Designing a minibinder against a Pseudomonas LuxR family regulator

The target was a LuxR family regulatory protein from Pseudomonas.

Target sequence: METINAHGLVGHLGRGAAPRELECLLAVAAGMSSKEIARKLGVAPASVDKRLLSLTTKLGVIRRAQLVAEAFRRGLIVATGSPFPAGPNHQDETEHHGVLVA

Starting binder sequence: SMSLEERKREARRLLRQLMKKRAKLVKELKRKVERGEPTEAIVEQVDEIERLVNAYEDKLEALGLSDETLRALEEEVAQ

In silico complex, binder last:
């Protein structure tokens, strides 16, 4: 099974995303707009939108940010060097303060 | 009042700031997913910042910024 590496992320082929869709998804996950992606890939922005719309349908979401969240959740994309160690929850950022300042 | 060139420079500066904020929000979205935290609020923030970036990209194009300049800005922020 093959992967695509881009933007510090890895996308997994063979999990329902067509290669060109996965290309666009990786760029969106890096925070790029359709116009930015189109410039990088040498395609029209409408083509980018169409590929991402196909993925939103496949993953059962509506918004682009939801698509990114769901793609990470399913393991369709992962960060390069997505290592673990989730071990100890190292450091102190366990301070999940929902508030920065009250 | 501001000249056309000053308006281009200001809009470019604002777009750069929005793109950097977008990058931070997307990174936060990734962290929340990895930790299994609720993502609804961050999704809304990412969606809004993406709309703003798109709007300012359109504005710069309407002001006559070249494709080359827009690509340079994108590369600058990506680093």
């Amino acid at each position: 099974m093959e992967t695509i590496n881009a933007h510090g992320l890895v996308g997994h082929l063979g999990r329902g995303a067509a290669p060109r869709e996965l290309e666009c998804l990786l760029a969106v996950a890096a925070g790029m707009s359709s116009k930015e992606i189109a410039r990088k890939l040498g395609v029209a922005p409408a083509s980018v939108d169409k590929r991402l719309l196909s993925l939103t349908t496949k993953l059962g979401v509506i918004r682009r940010a939801q698509l990114v969240a769901e793609a990470f959740r399913r393991g369709l994309i992962v960060a390069t060097g997505s290592p673990f160690p989730a071990g100890p929850n190292h450091q102190d950022e366990t301070e999940h303060h929902g508030v920065l300042v009250a | 009042s501001m000249s056309l060139e000053e308006r281009k420079r200001e809009a470019r500066r604002l777009l750069r700031q929005l793109m950097k904020k977008r990058a931070k929000l997307v990174k936060e979205l990734k962290r929340k997913v990895e930790r299994g935290e609720p993502t609804e609020a961050i999704v809304e923030q990412v969606d809004e910042i993406e709309r703003l970036v798109n709007a300012y990209e359109d504005k710069l194009e309407a002001l006559g910024l070249s494709d080359e300049t827009l690509r340079a800005l994108e590369e600058e922020v990506a680093q």

All structures and outcomes here are computed predictions, with no experiment to confirm them.

The first candidate carried the binder mutation E44A, and the modelled interface deteriorated. E44, on helix 2, had formed a salt bridge with target R63. The mutant could not be placed reliably, but losing that charge pair was a likely cause. The starting design remained the parent, the design to beat.

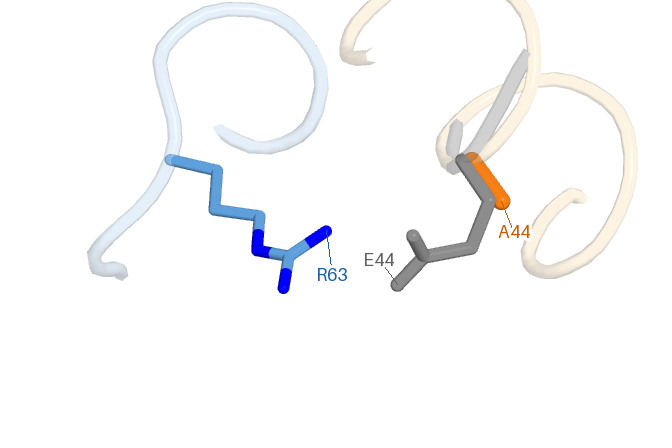
Binder E44A overlaid on the parent's pose near target R63, with the old side chain gray, the new one orange and target residues blue. The close-ups each come from a single predicted structure, whose polar contacts are dashed; a bond that most other predictions lack is treated as absent in the text.

D58W, also on helix 2, was predicted to destabilize the complex severely. The aspartate had paired with target K35, and a bulky, neutral tryptophan cannot replace that negative charge. No dependable pose emerged, and the mutation was dropped.

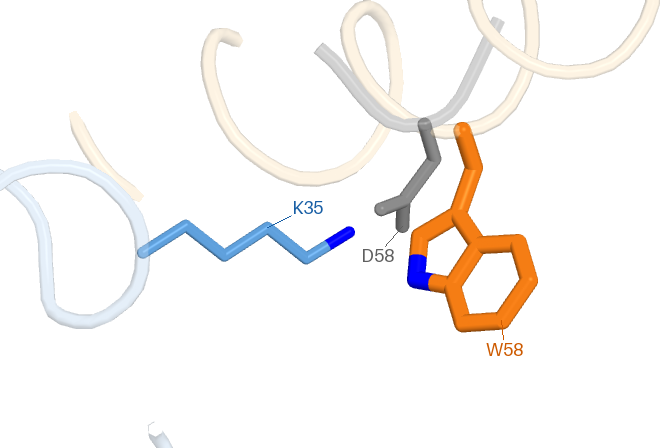
Binder D58W overlaid on the parent's pose, beside target K35.

Combining K30R on helix 1 with E57R on helix 2 gave a predicted loss. Binder K30 had rested against target F72, while binder E57 had hydrogen bonded to target S33, close to the like charge of target E36. Any relief of that repulsion was apparently outweighed, although with two changes and an uncertain pose, neither could be blamed alone. The parent stayed.

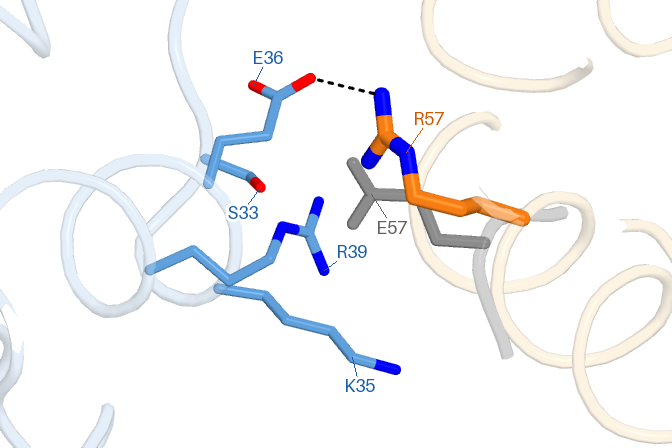
Binder E57R with target S33, K35, E36 and R39.

L70I, on helix 3, was predicted to diminish binding and was set aside. The leucine had lain against target R39. Isoleucine branches closer to the backbone, which may have suited the contact or the helix less well, though the mutant's placement was too uncertain to tell.

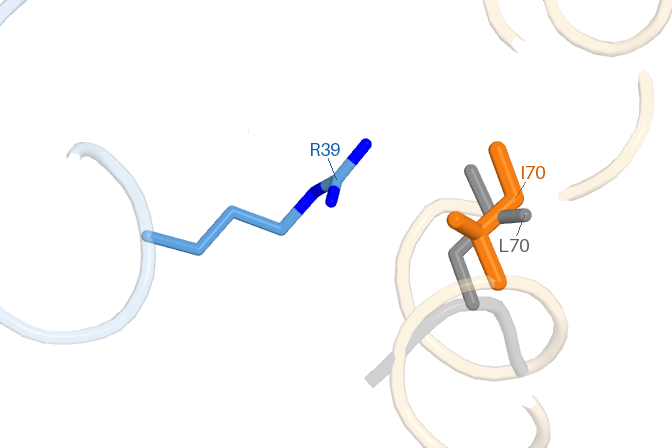
Binder L70I beside target R39.

With R35Y on helix 1, the modelled interface was essentially unchanged. Neither side chain touched the target consistently, which probably explained the indifference, and the parent was retained.

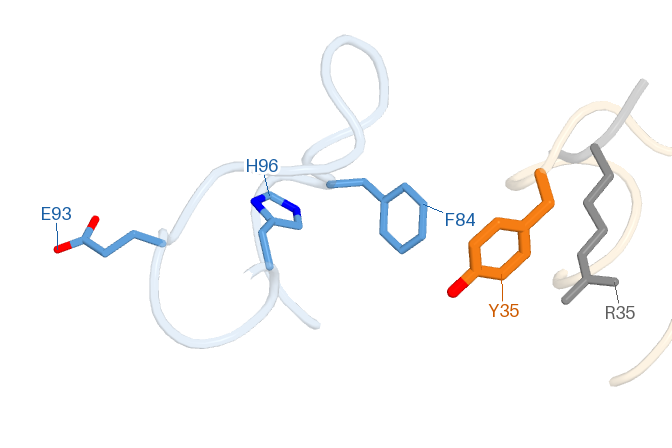
Binder R35Y with target F84, E93 and H96.

A23R, on helix 1, was predicted to stabilize the complex. The alanine had made no lasting contact, and the arginine only grazed target A30. New packing appeared elsewhere, between binder M19 and target E36 and between binder L29 and target A69, so the benefit may have come from how the whole helix settled. This candidate became the parent.

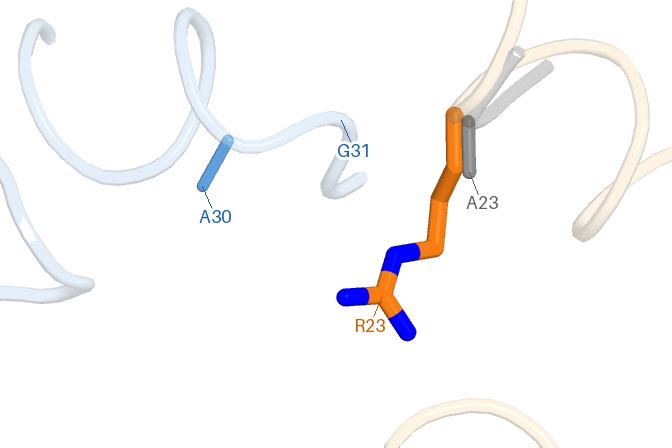
Binder A23R near target A30 and G31.

M19L, a turn away on the same helix, brought a large predicted loss and was discarded. In the parent, the methionine lay against target E36. A shorter, branched leucine perhaps could not reach as well, but there was no trustworthy pose to confirm this.

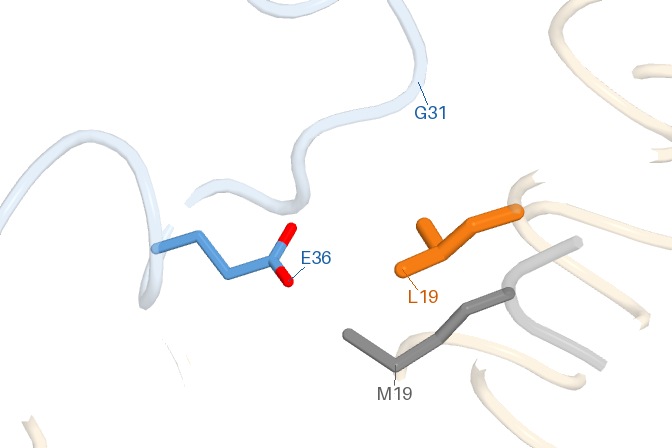
Binder M19L with target G31 and E36.

The modelled interface deteriorated sharply with D47Y on helix 2, which was not kept. D47 had formed a salt bridge with target R63 in the starting design but only brushed it in the parent, so its contacts hardly explained so large an effect. The mutant's position was unresolved, leaving lost charge attraction and crowding by the ring as possibilities.

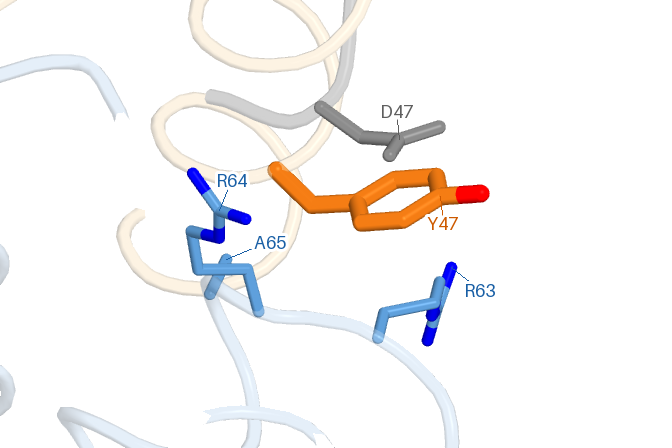
Binder D47Y with target R63, A65 and R64.

E61L, further along helix 2, was predicted to diminish binding greatly, and the parent stood. The glutamate had made a salt bridge with target K35, which leucine cannot do, and the mutant found no convincing pose. Together with D58W, this suggested that target K35 favored acidic partners.

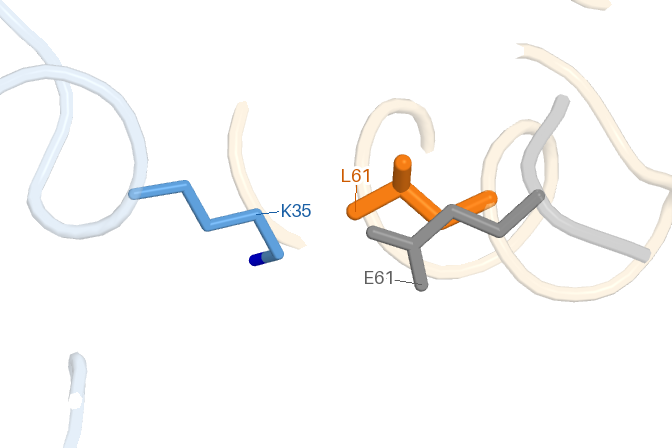
Binder E61L beside target K35.

E74D, on helix 3, was predicted to boost binding greatly. The shorter aspartate no longer packed against target R39 but kept the salt bridge to it, and still touched the like-charged target E36. Meanwhile, binder R23 gained a salt bridge with target E36, and binder R23 and V26 settled against target G31. Shortening the acid may therefore have let helix 1 sit more snugly. The new parent carried A23R and E74D.

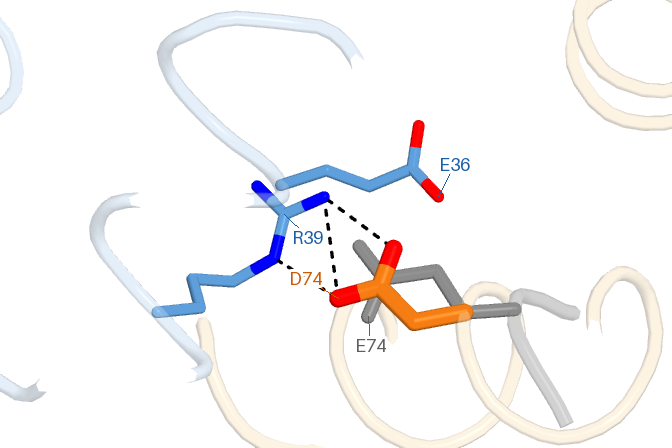
Binder E74D with target E36 and R39.

E57F, on helix 2, produced a large predicted loss and was rejected. In the parent, E57 hydrogen bonded to target S33 and leaned on target K35, still near target E36. Phenylalanine removed the like charge but also the hydrogen bonding group, which plausibly mattered more. Its own contacts could not be established.

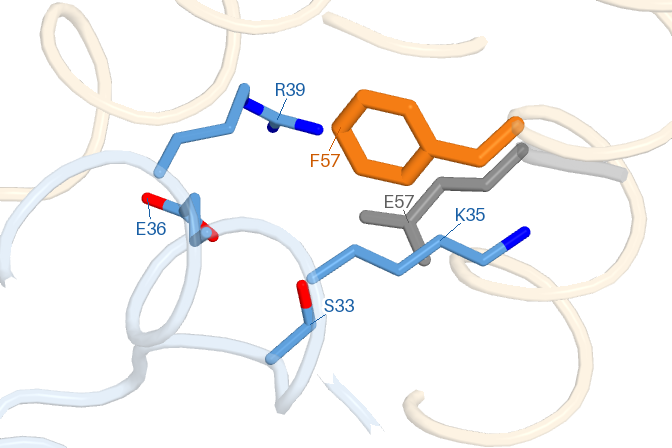
Binder E57F overlaid on the parent's pose, with target S33, K35, E36 and R39.

E57Y was predicted to destabilize the complex severely as well, again without a reliable pose or a change of parent. Tyrosine's hydroxyl can hydrogen bond, but it sits at the end of a large, rigid ring. The site beside target S33 and K35 seemed to prefer glutamate's shape and charge, a reading also consistent with the candidate containing E57R.

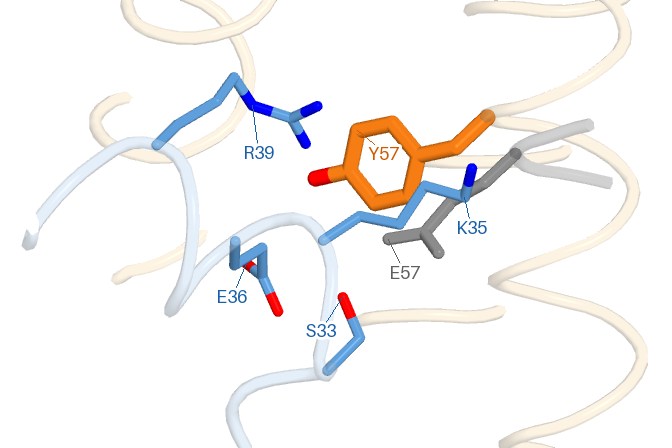
Binder E57Y with target S33, K35, E36 and R39.

With V53L on helix 2, the modelled interface deteriorated, so valine stayed. Both side chains only skimmed target S33, and binder V43 even gained packing against target Q66. The contacts did not account for the result.

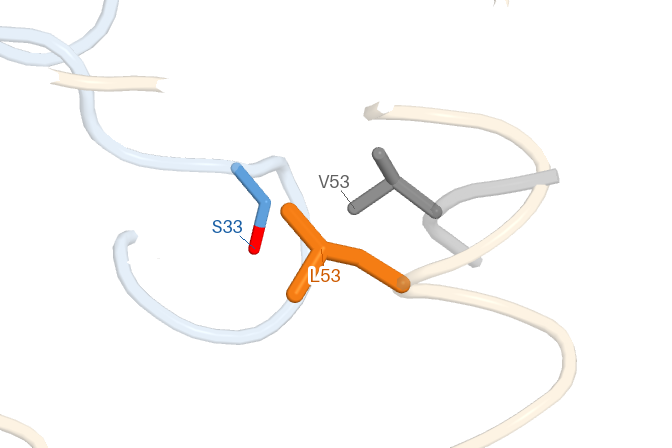
Binder V53L near target S33.

R23V was predicted to diminish binding sharply. In this parent, the helix 1 arginine hydrogen bonded to the backbone of target A30, lay against target G31 and paired with target E36. Valine managed only a glancing touch on target A30. Arginine's reach and charge had apparently become important, and it was retained.

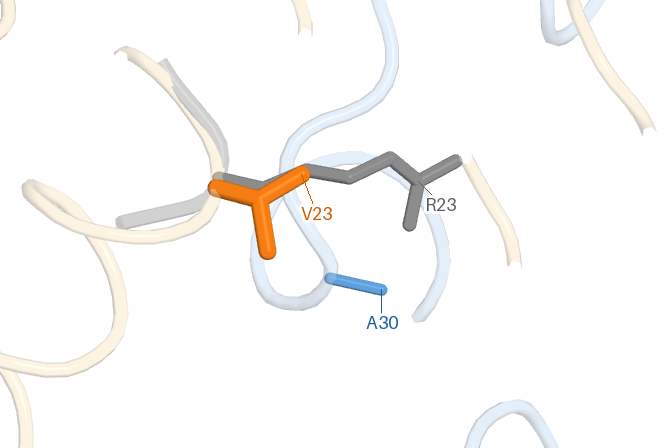
Binder R23V near target A30, with the parent overlaid on the new pose.

Pairing K30R on helix 1 with E50G on helix 2 improved the modelled interface. Binder R30 kept the contact with target F72 and also reached target A79, while glycine gave up the packing and salt bridge that binder E50 had made with target R64. Hydrogen bonds from binder R22 and R23 to the backbone of target G31 and A30, respectively, also disappeared. The added arginine contact may have helped, but neither mutation was tested alone, so neither could take the credit. Both passed into the new parent.

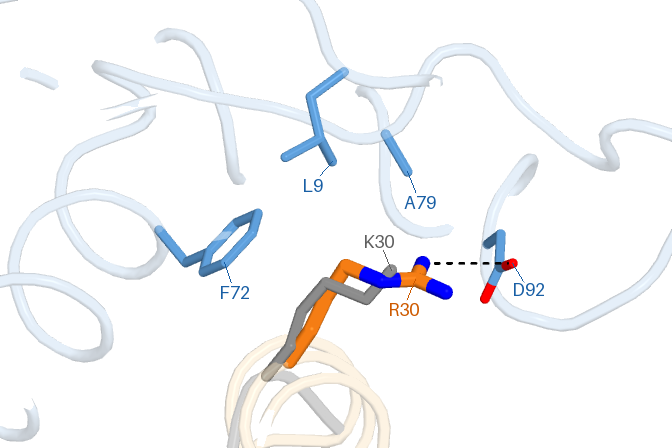
Binder K30R with target L9, F72, A79 and D92.

T39I, in the loop between helices 1 and 2, together with V43A on helix 2, left predicted binding about the same. The threonine's hydrogen bond to target R73 gave way to a faint isoleucine contact with target A69, and alanine only brushed target A65, where valine had packed. In possible compensation, binder R23 regained its hydrogen bond to the backbone of target A30, and binder L29 met target A65. Neither mutation was carried forward.

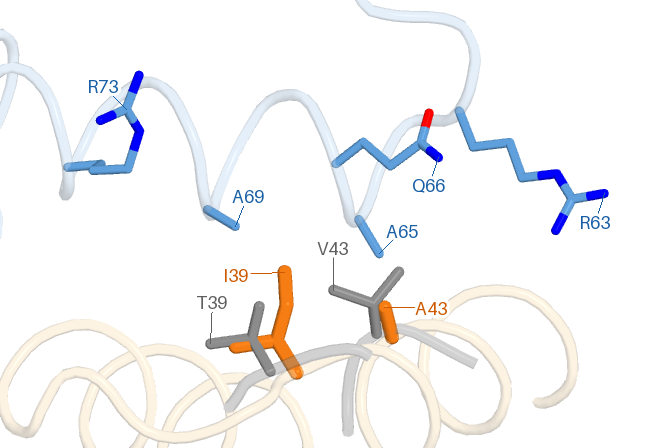
Binder V43A and T39I with target R63, A65, Q66, A69 and R73.

The best design overall thus carried A23R, K30R, E50G and E74D. It represented a large predicted gain over the start, and its interface was modelled with confidence.

Final binder sequence: SMSLEERKREARRLLRQLMKKRRKLVKELRRKVERGEPTEAIVEQVDEIGRLVNAYEDKLEALGLSDETLRALDEEVAQ

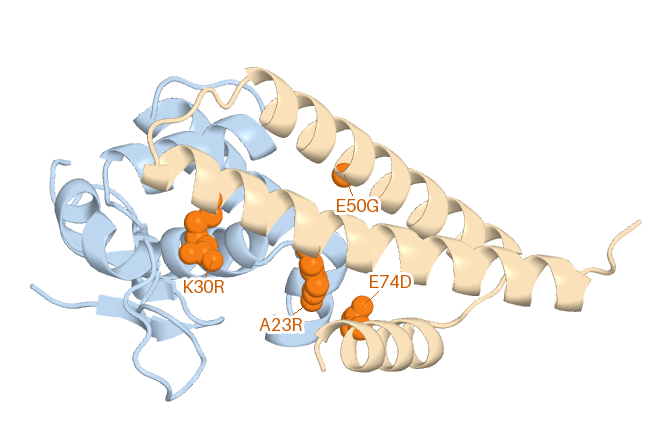
The final complex, with the target pale blue, the binder pale orange and the side chains that differ from the start as orange spheres.

Against this target, the predictions favored acidic binder residues facing several basic side chains: E44 and D47 at target R63, D58 and E61 at target K35, and D74 at target R39, where aspartate did much better than glutamate. They also favored glutamate at binder position 57, beside target S33 and K35. Not every salt bridge was required, since the one to target R64 was lost in a candidate that improved.

On binder helix 1, the predictions favored long side chains near target E36, with methionine at 19 and arginine at 23. Hydrophobic binder residues V26, L29 and V33, joined by V43 and V46 from helix 2, covered the surface around target G31, A65, V68, A69 and F72, although none was varied alone. Binder R30 and G50 were supported only as a pair. The changes to avoid in the binder were aromatic rings at 47, 57 and 58, nonpolar replacements for the acids at 44 and 61, and shorter branched residues at 19 and 23. Even the conservative V53L and L70I were predicted losses, suggesting that side chain shape mattered alongside charge.